The target is a rhodanese from Betaproteobacteria. Its binding site combines an exposed hydrophobic patch, formed by a helix and a loop, with a cluster of charged side chains.

Target sequence: MELNSVIERIKTRAIEASLPYFGASTSIETQFIQTNASSAFIVDVRTRAEWIYVGSVPGSIQIEWQSFPTGELNRGFLDQLQQAVPADAYVLFLCRSGARSHAAASLASNAGFSKAINVIDGFEGDKDTSGHRGNTAGWKFSGLPWVQS

Starting minibinder, 87 residues: MKKKTSPRTKKILRRLLRKIRRLLKEKKYDELFDIMLDMQDDEPVEADEGGSFKFSELSEEDQKEVLELFMEVIKAMEKIKPGLFPR

In silico complex, binder last:
Amino acid sequence: MELNSVIERIKTRAIEASLPYFGASTSIETQFIQTNASSAFIVDVRTRAEWIYVGSVPGSIQIEWQSFPTGELNRGFLDQLQQAVPADAYVLFLCRSGARSHAAASLASNAGFSKAINVIDGFEGDKDTSGHRGNTAGWKFSGLPWVQS
Amino acid sequence: MKKKTSPRTKKILRRLLRKIRRLLKEKKYDELFDIMLDMQDDEPVEADEGGSFKFSELSEEDQKEVLELFMEVIKAMEKIKPGLFPR
């Protein structure tokens, strides 16, 4: 795998899906970019309960998109993001299965994060036909490094 | 003007509430947490024996009943892992 090829692939995916941010990445592509790019950050936008109970990505920056259990949006999200990562870095937003991170990547792109990326398969991925997550896609399914408290 | 839960959705809701209480008694916290997250994201939640609904389809009264049961689940989970949920 080569970095420039991965970057072009995720850019093309976002363009073809008419997404309002720089790229749409799988978890495997995200780990590769984090490892090989000079300035790349994974921003985990899940709730604190998810980080603790489900697990988290080592070295990720953790900024909740919305609270649990109320679902209230984090009004300070953009300020927290701007304090945590440079605006010109690859910023890879990760959530449960892609929805919250899509919203976060869209907000960040509009605010000047020119390389905002949505991790489309998320930490746990979508449910399979039996209603269980982690069996079809996602960070955990891909066998990537994660920790649990 | 108050939104009402449809009779179909009300039947599914009652089955879901029984499912949540069973899972709580069985200490199936992984499954309980998944249900709560699905409802927070307004994703379809599935009851035993089929059928699904979204939290937003419920009347305010039925939403309150769901949230009260979630508080019981949250208290049980916090006893096992303190600090999971914001104050």
């Amino acid at each position: 795998m080569e970095l420039n090829s991965v970057i072009e692939r995720i850019k093309t995916r976002a363009i073809e899906a008419s997404l309002p941010y720089f790229g749409a990445s799988t978890s495997i592509e995200t780990q590769f970019i984090q490892t090989n790019a000079s300035s790349a950050f994974i921003v985990d936008v899940r709730t604190r309960a998810e980080w603790i109970y489900v697990g988290s990505v080592p070295g990720s920056i953790q900024i909740e998109w919305q609270s649990f259990p109320t679902g209230e949006l984090n009004r300070g999200f953009l300020d927290q993001l701007q304090q945590a990562v440079p605006a010109d870095a690859y910023v890879l937003f990760l959530c449960r299965s892609g929805a919250r991170s899509h919203a976060a990547a869209s907000l960040a792109s509009n605010a000047g994060f020119s390389k905002a990326i949505n991790v489309i398969d998320g930490f746990e991925g979508d449910k399979d036909t039996s209603g269980h997550r982690g069996n079809t896609a996602g960070w955990k399914f891909s066998g990537l490094p994660w920790v649990q408290s | 003007m108050k939104k009402k839960t449809s009779p179909r959705t009300k039947k599914i809701l009652r089955r879901l509430l029984r499912k949540i209480r069973r899972l709580l008694k069985e200490k199936k916290y992984d499954e309980l947490f998944d249900i709560m997250l699905d409802m927070q994201d307004d994703e379809p939640v599935e009851a035993d024996e089929g059928g699904s609904f979204k939290f937003s389809e419920l009347s305010e009264e039925d939403q309150k009943e769901v949230l009260e049961l979630f508080m019981e689940v949250i208290k049980a989970m916090e006893k096992i892992k303190p600090g999971l949920f914001p104050r």

The patch includes target Ala49, Ile52, Tyr53, Phe68 and Pro69, and the cluster includes Arg96, Glu124, Lys127 and Arg133. The binder meets them with helices 2 and 3 and adjoining loops.

All structures and outcomes here are computed predictions, not measurements. Each mutant is compared with the parent sequence, the best design up to that point.

## Mutant 1: positions 63 and 86

Consider Gln63Leu + Pro86Asn, which is predicted to leave binding about the same. Binder position 63, in helix 3, has no stable target contact with either side chain. In the tail, the Asn86 backbone hydrogen-bonds to target Arg48. Elsewhere, binder Asp41 gains a salt bridge to target Arg96, while Gln40 loses its bond to target Gly71. Neither replacement is kept.

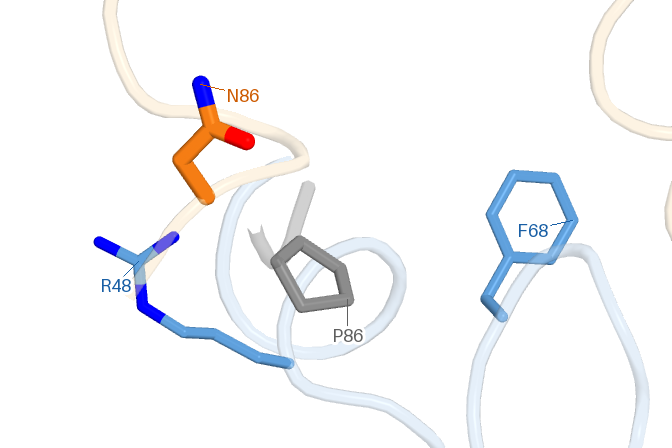
Pro86Asn, with the old side chain gray, the new one orange, and target Arg48 and Phe68 blue. Dashes in these pictures mark polar contacts in a single prediction; only those that persist from model to model count as bonds in the text.

## Mutant 2: positions 41 and 81

Once Asp41Leu + Lys81Tyr is introduced, the modelled interaction strengthens. In binder helix 2, Leu41 trades a hydrogen bond with target Gln66 for packing against target Arg100. Binder loop position 81 switches from target Ile52 to Tyr53. Added nonpolar contact may explain the gain, though neither replacement is tested alone. Both enter the parent sequence.

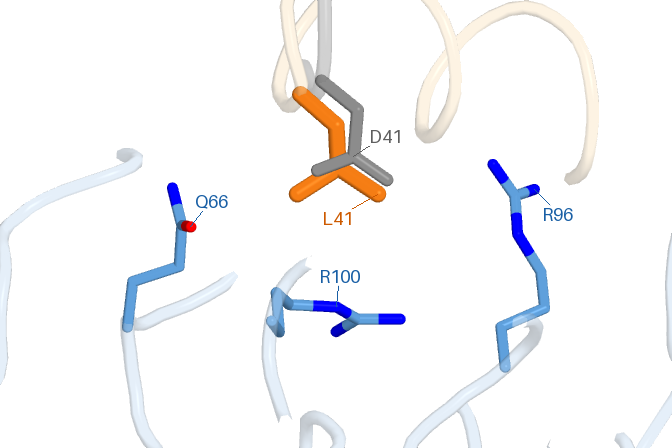
Asp41Leu beside target Gln66, Arg96 and Arg100.

## Mutant 3: positions 38 and 85

Next comes Asp38Tyr + Phe85Trp. Predicted affinity falls sharply, and the binder cannot be placed reliably. In the parent sequence, Asp38 forms salt bridges with target Arg96, Lys127 and Arg133, while Phe85 rests on target Ala49, Phe68 and Pro69. Lost charge or an oversized ring could be responsible. Both replacements are dropped.

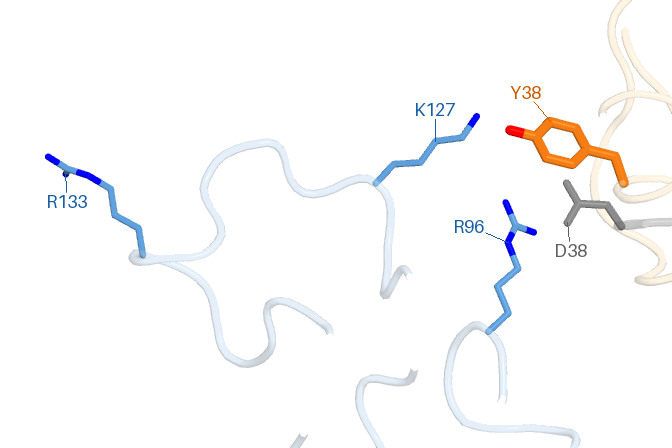
Asp38Tyr with target Arg96, Lys127 and Arg133.

## Mutant 4: positions 34 and 84

With Asp34Lys + Leu84Ile, the binder is expected to bind less readily. Lys34 removes a like-charge pairing with target Glu124 but only grazes target Val54. Ile84 keeps leucine's contacts with target Ala49, Ile52 and Tyr53. The cost may be indirect, since binder Asp30 loses its hydrogen bonds to target Tyr53, and binder Leu37 leaves target Arg96. The parent sequence stands.

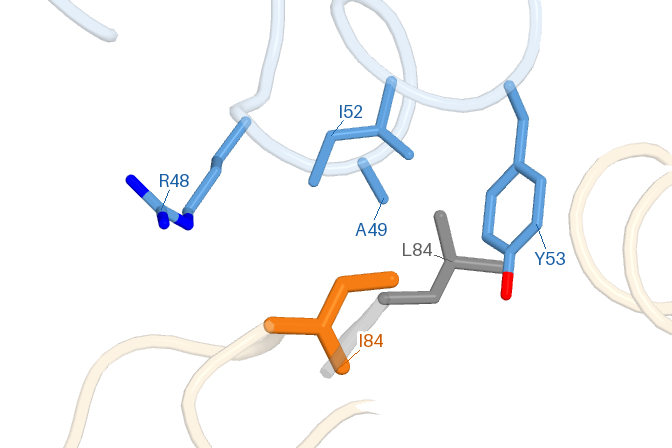
Leu84Ile against target Arg48, Ala49, Ile52 and Tyr53.

## Mutant 5: position 43

Applied to this binder, Glu43Tyr is predicted to be strongly detrimental. This loop glutamate has had no stable contact since losing its salt bridge to target Arg133 in mutant 2, and tyrosine merely brushes target Arg96 and Ala99. The contacts do not explain so large a loss, although negative charge near the basic cluster may matter. Glu43 stays.

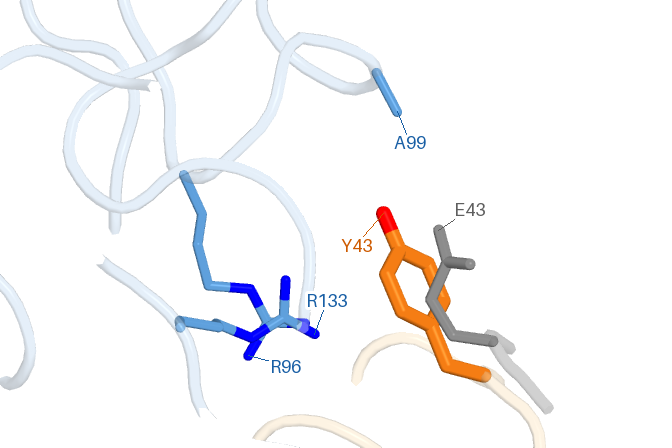
Glu43Tyr with target Arg96, Ala99 and Arg133.

## Mutant 6: isoleucine at 40

Take Gln40Ile, which leaves predicted binding essentially unchanged. Binder Gln40, in helix 2, hydrogen-bonds to the backbone of target Ser67 and Gly71 and lies against Phe68, Pro69 and Gly71. Isoleucine retains only the Phe68 and Pro69 packing, so greater hydrophobicity may just offset the lost bonds. It is not adopted.

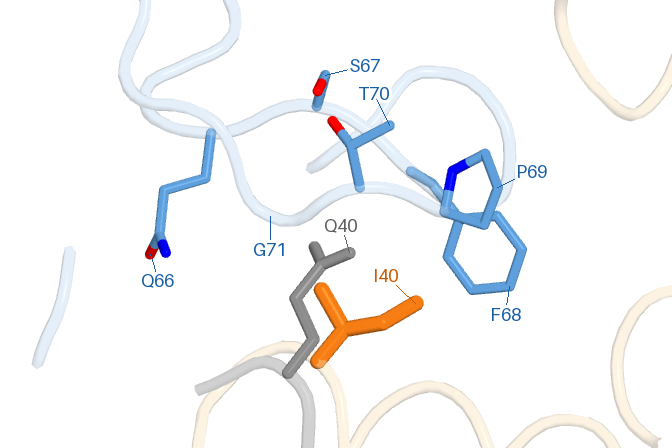
Gln40Ile beside the target loop from Gln66 to Gly71.

## Mutant 7: methionine at 40

Once Gln40Met is in place, the computed interaction strengthens. Methionine also gives up the hydrogen bonds, but keeps the packing on target Phe68, Pro69 and Gly71 and reaches Thr47. Its long, flexible chain probably fills this space better than branched isoleucine. Met40 joins the parent sequence.

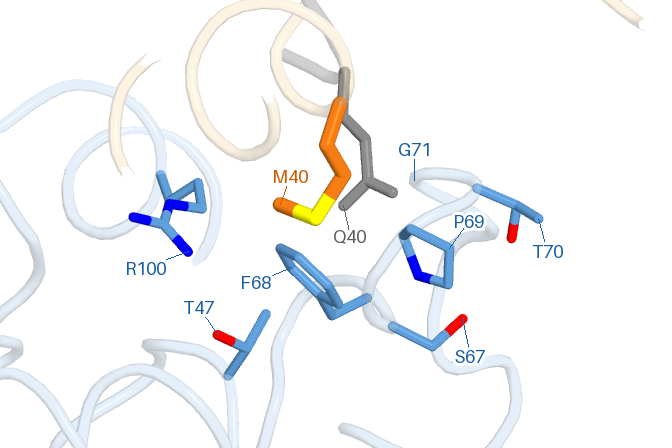
Gln40Met among target Thr47, Phe68, Pro69 and Gly71.

## Mutant 8: positions 37 and 40

The next pair is Leu37Pro + Met40Gln. Predicted affinity is far lower, with no dependable bound arrangement. Binder Leu37 normally lies against target Glu50 and Arg96. Returning to glutamine undoes the previous gain, but earlier designs dock with it, so proline disrupting helix 2 is the likelier main cause. The pair is discarded.

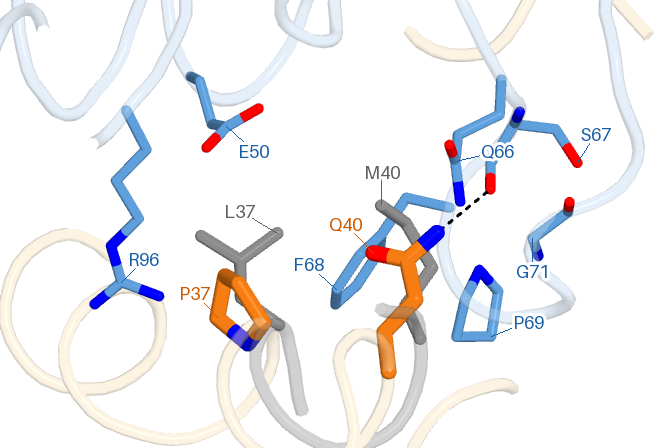
Leu37Pro + Met40Gln with target Glu50, Phe68, Pro69 and Arg96.

## Mutant 9: positions 33 and 34

Carrying Phe33Ile + Asp34Gln, the binder is predicted to engage less readily. Binder Phe33 spans target Ala49, Glu50, Tyr53, Val54 and Phe68, whereas isoleucine reaches only Tyr53 and Phe68. Binder Asp30 also loses hold of target Tyr53. Gln34 hydrogen-bonds to target Arg96 and Glu124, apparently too little compensation. Neither replacement is retained.

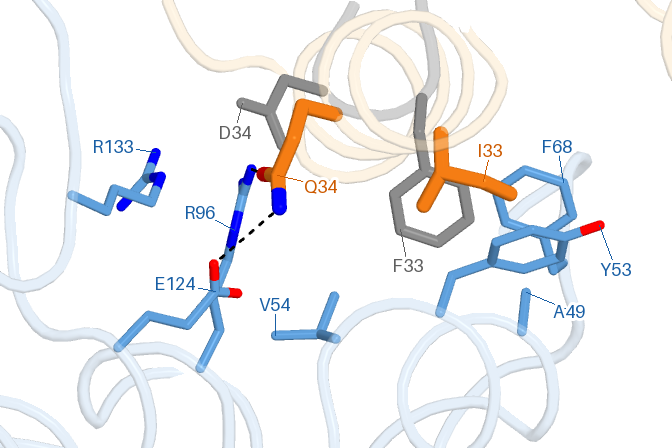
Phe33Ile + Asp34Gln facing target Tyr53, Phe68, Arg96 and Glu124.

## Mutant 10: position 84

Applied alone, Leu84Ile is predicted to be neutral. Isoleucine preserves the packing on target Ala49, Ile52 and Tyr53 and adds a hydrogen bond between its backbone and that of Ala49. This points to Asp34Lys as the liability in mutant 4, although the parent sequence has since acquired Met40. Leu84 remains.

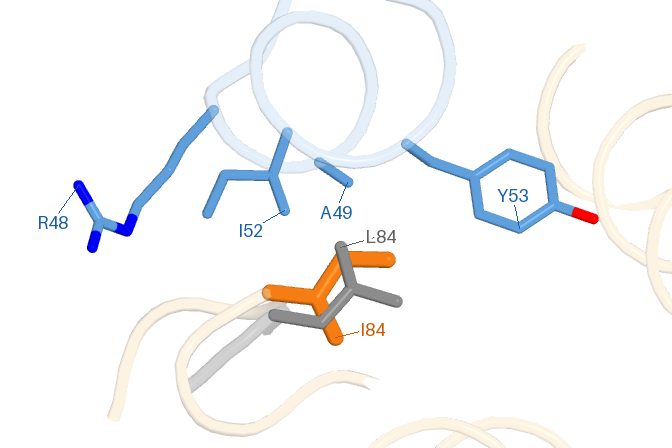
Leu84Ile beside target Arg48, Ala49, Ile52 and Tyr53.

## Mutant 11: positions 38 and 84

Consider Asp38Tyr + Leu84Asn, which greatly worsens modelled binding. Tyr38 lies against target Arg96 and Lys127 and hydrogen-bonds to the lysine, but the salt bridges are gone. Polar Asn84 keeps target Ile52 while losing Ala49 and Tyr53. Either loss could matter, though both mutants containing Tyr38 fare very poorly. The parent sequence is unchanged.

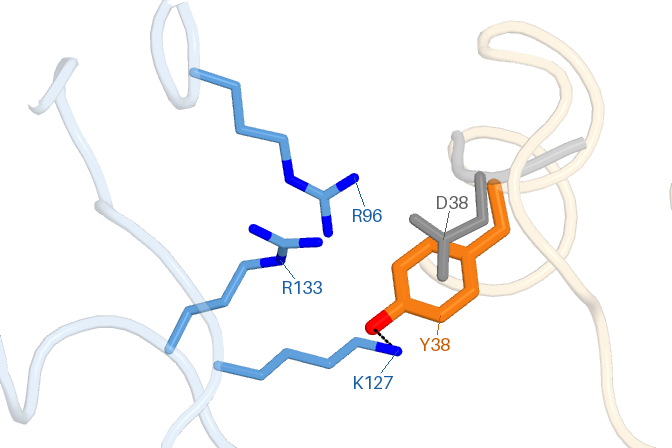
Asp38Tyr among target Arg96, Lys127 and Arg133.

## Mutant 12: positions 33 and 37

Once Phe33Tyr + Leu37Tyr is introduced, the predicted interaction weakens greatly. Tyr33 loses target Ala49 and Phe68. Tyr37 leaves target Arg96, meets Phe68 and hydrogen-bonds to Thr47, which binder Met40 no longer touches. Larger side chains on neighbouring helical turns may crowd one another. Both are set aside.

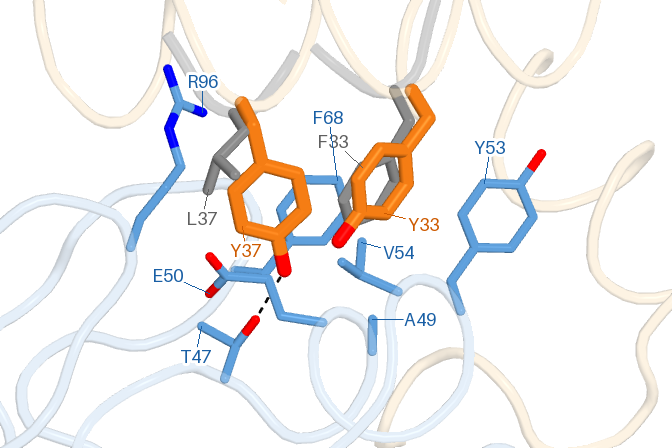
Phe33Tyr + Leu37Tyr with target Thr47, Ala49, Phe68 and Arg96.

## Mutant 13: position 77

The replacement here is Met77Asp. Computed affinity declines. In binder helix 3, methionine's packing on target Tyr53 gives way to a hydrogen bond, while binder Asp30 loses its own bonds to that tyrosine. This side of the ring seems to prefer nonpolar cover to a charge. Met77 stays.

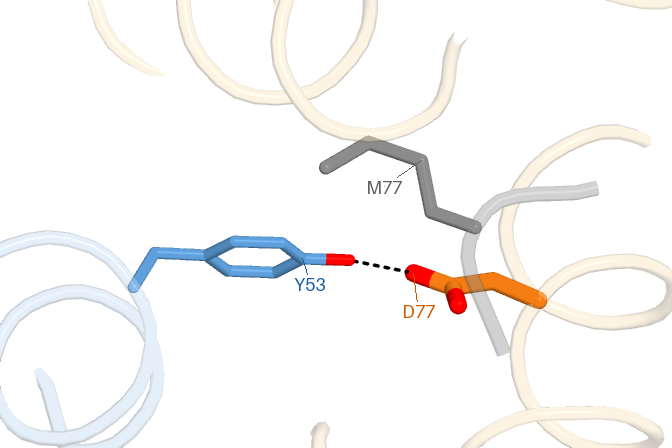
Met77Asp next to target Tyr53.

## Mutant 14: positions 36 and 37

With Met36Trp + Leu37Glu, the binder is expected to bind far less readily. Met36 touches only target Phe68, while tryptophan extends to Thr47, Ser67, Pro69 and Arg100 as well. Glu37 leaves target Glu50 and forms salt bridges with Arg96 and Arg100. However, the binder shifts, and its Asp30 detaches from target Tyr53. The new contacts may come at the expense of the original fit, and neither replacement is kept.

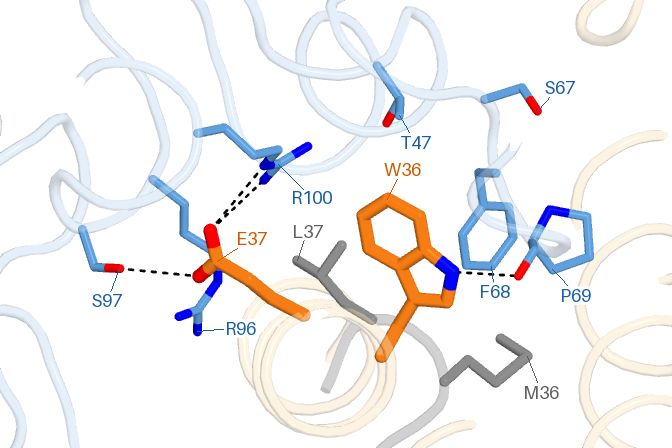
Met36Trp + Leu37Glu with target Phe68, Pro69, Arg96 and Arg100.

## Mutant 15: positions 33 and 77

In this binder, Phe33Leu + Met77Leu is predicted to be highly detrimental. Leu33 retains only target Tyr53 and Phe68, and Leu77 has no lasting target contact. Both remain hydrophobic, which suggests that shape and reach matter around target Tyr53, though their separate costs are unknown. The parent sequence stands.

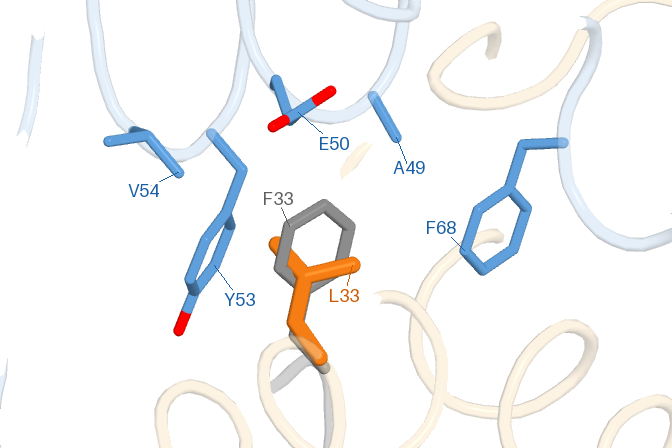
Phe33Leu against target Ala49, Glu50, Tyr53, Val54 and Phe68.

## Mutant 16: positions 67 and 86

Consider Leu67Tyr + Pro86Asn, which improves predicted binding. In binder helix 3, Tyr67 reaches target Thr70, where leucine has no stable contact. Pro86 only skims target Arg48, whereas the Asn86 backbone hydrogen-bonds to it. Binder Asp34 also regains a salt bridge to target Arg96. Asn86 brings no evident gain in mutant 1, hinting that Tyr67 matters, but neither is isolated. Both are carried forward.

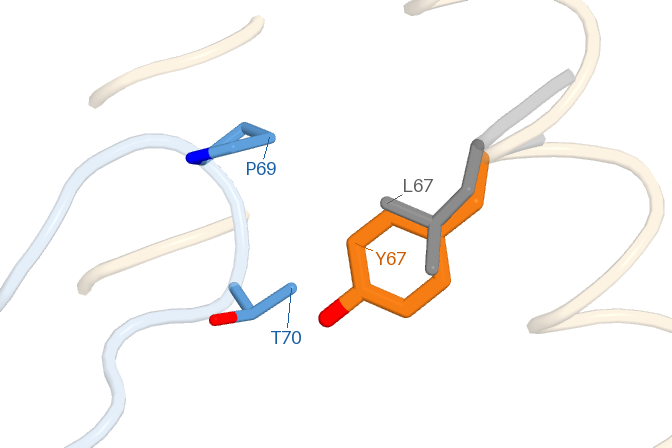
Leu67Tyr near target Pro69 and Thr70.

## The resulting design

Mutant 16 is the best design overall. It carries Gln40Met + Asp41Leu + Leu67Tyr + Lys81Tyr + Pro86Asn and is predicted to bind far better than the start, with a confidently modelled interface.

Final sequence: MKKKTSPRTKKILRRLLRKIRRLLKEKKYDELFDIMLDMMLDEPVEADEGGSFKFSELSEEDQKEVYELFMEVIKAMEKIYPGLFNR

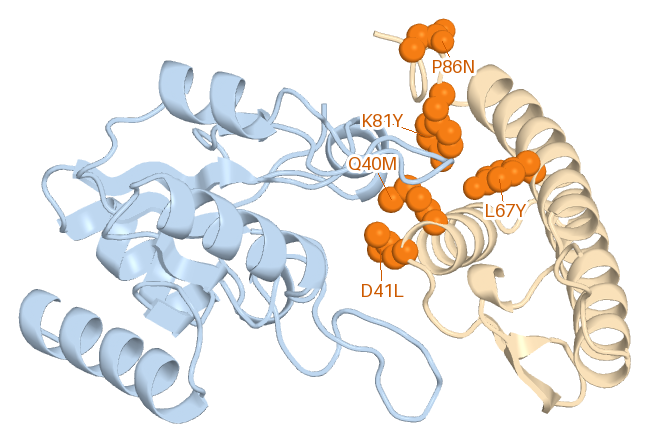
The final complex, with the target pale blue, the binder pale orange and side chains that differ from the start as orange spheres.

## What this target wants

The predictions favor an intact binder helix 2 with closely fitted nonpolar side chains: phenylalanine at 33 spanning target Tyr53 and Phe68, methionine at 36, leucine at 37, and a long, flexible methionine at 40. Facing the target's basic cluster, they favor aspartate at binder position 38, along with keeping Asp34 and Glu43.

Around this core, they favor binder Asp30 and Met77 against target Tyr53, leucine or isoleucine at 84, and retaining Phe85. Additions at the rim are supported as pairs: binder Leu41 with Tyr81, and Tyr67 with Asn86.

Single replacements argue against tyrosine at binder position 43 and aspartate at 77. Paired replacements argue, less specifically, against aliphatic side chains at 33, lysine at 34, proline or glutamate at 37, tyrosine at 38, asparagine at 84, and bulkier aromatics at 33, 36, 37 or 85. In these models, new hydrogen bonds and salt bridges seldom make up for disturbed packing around target Tyr53 and Phe68.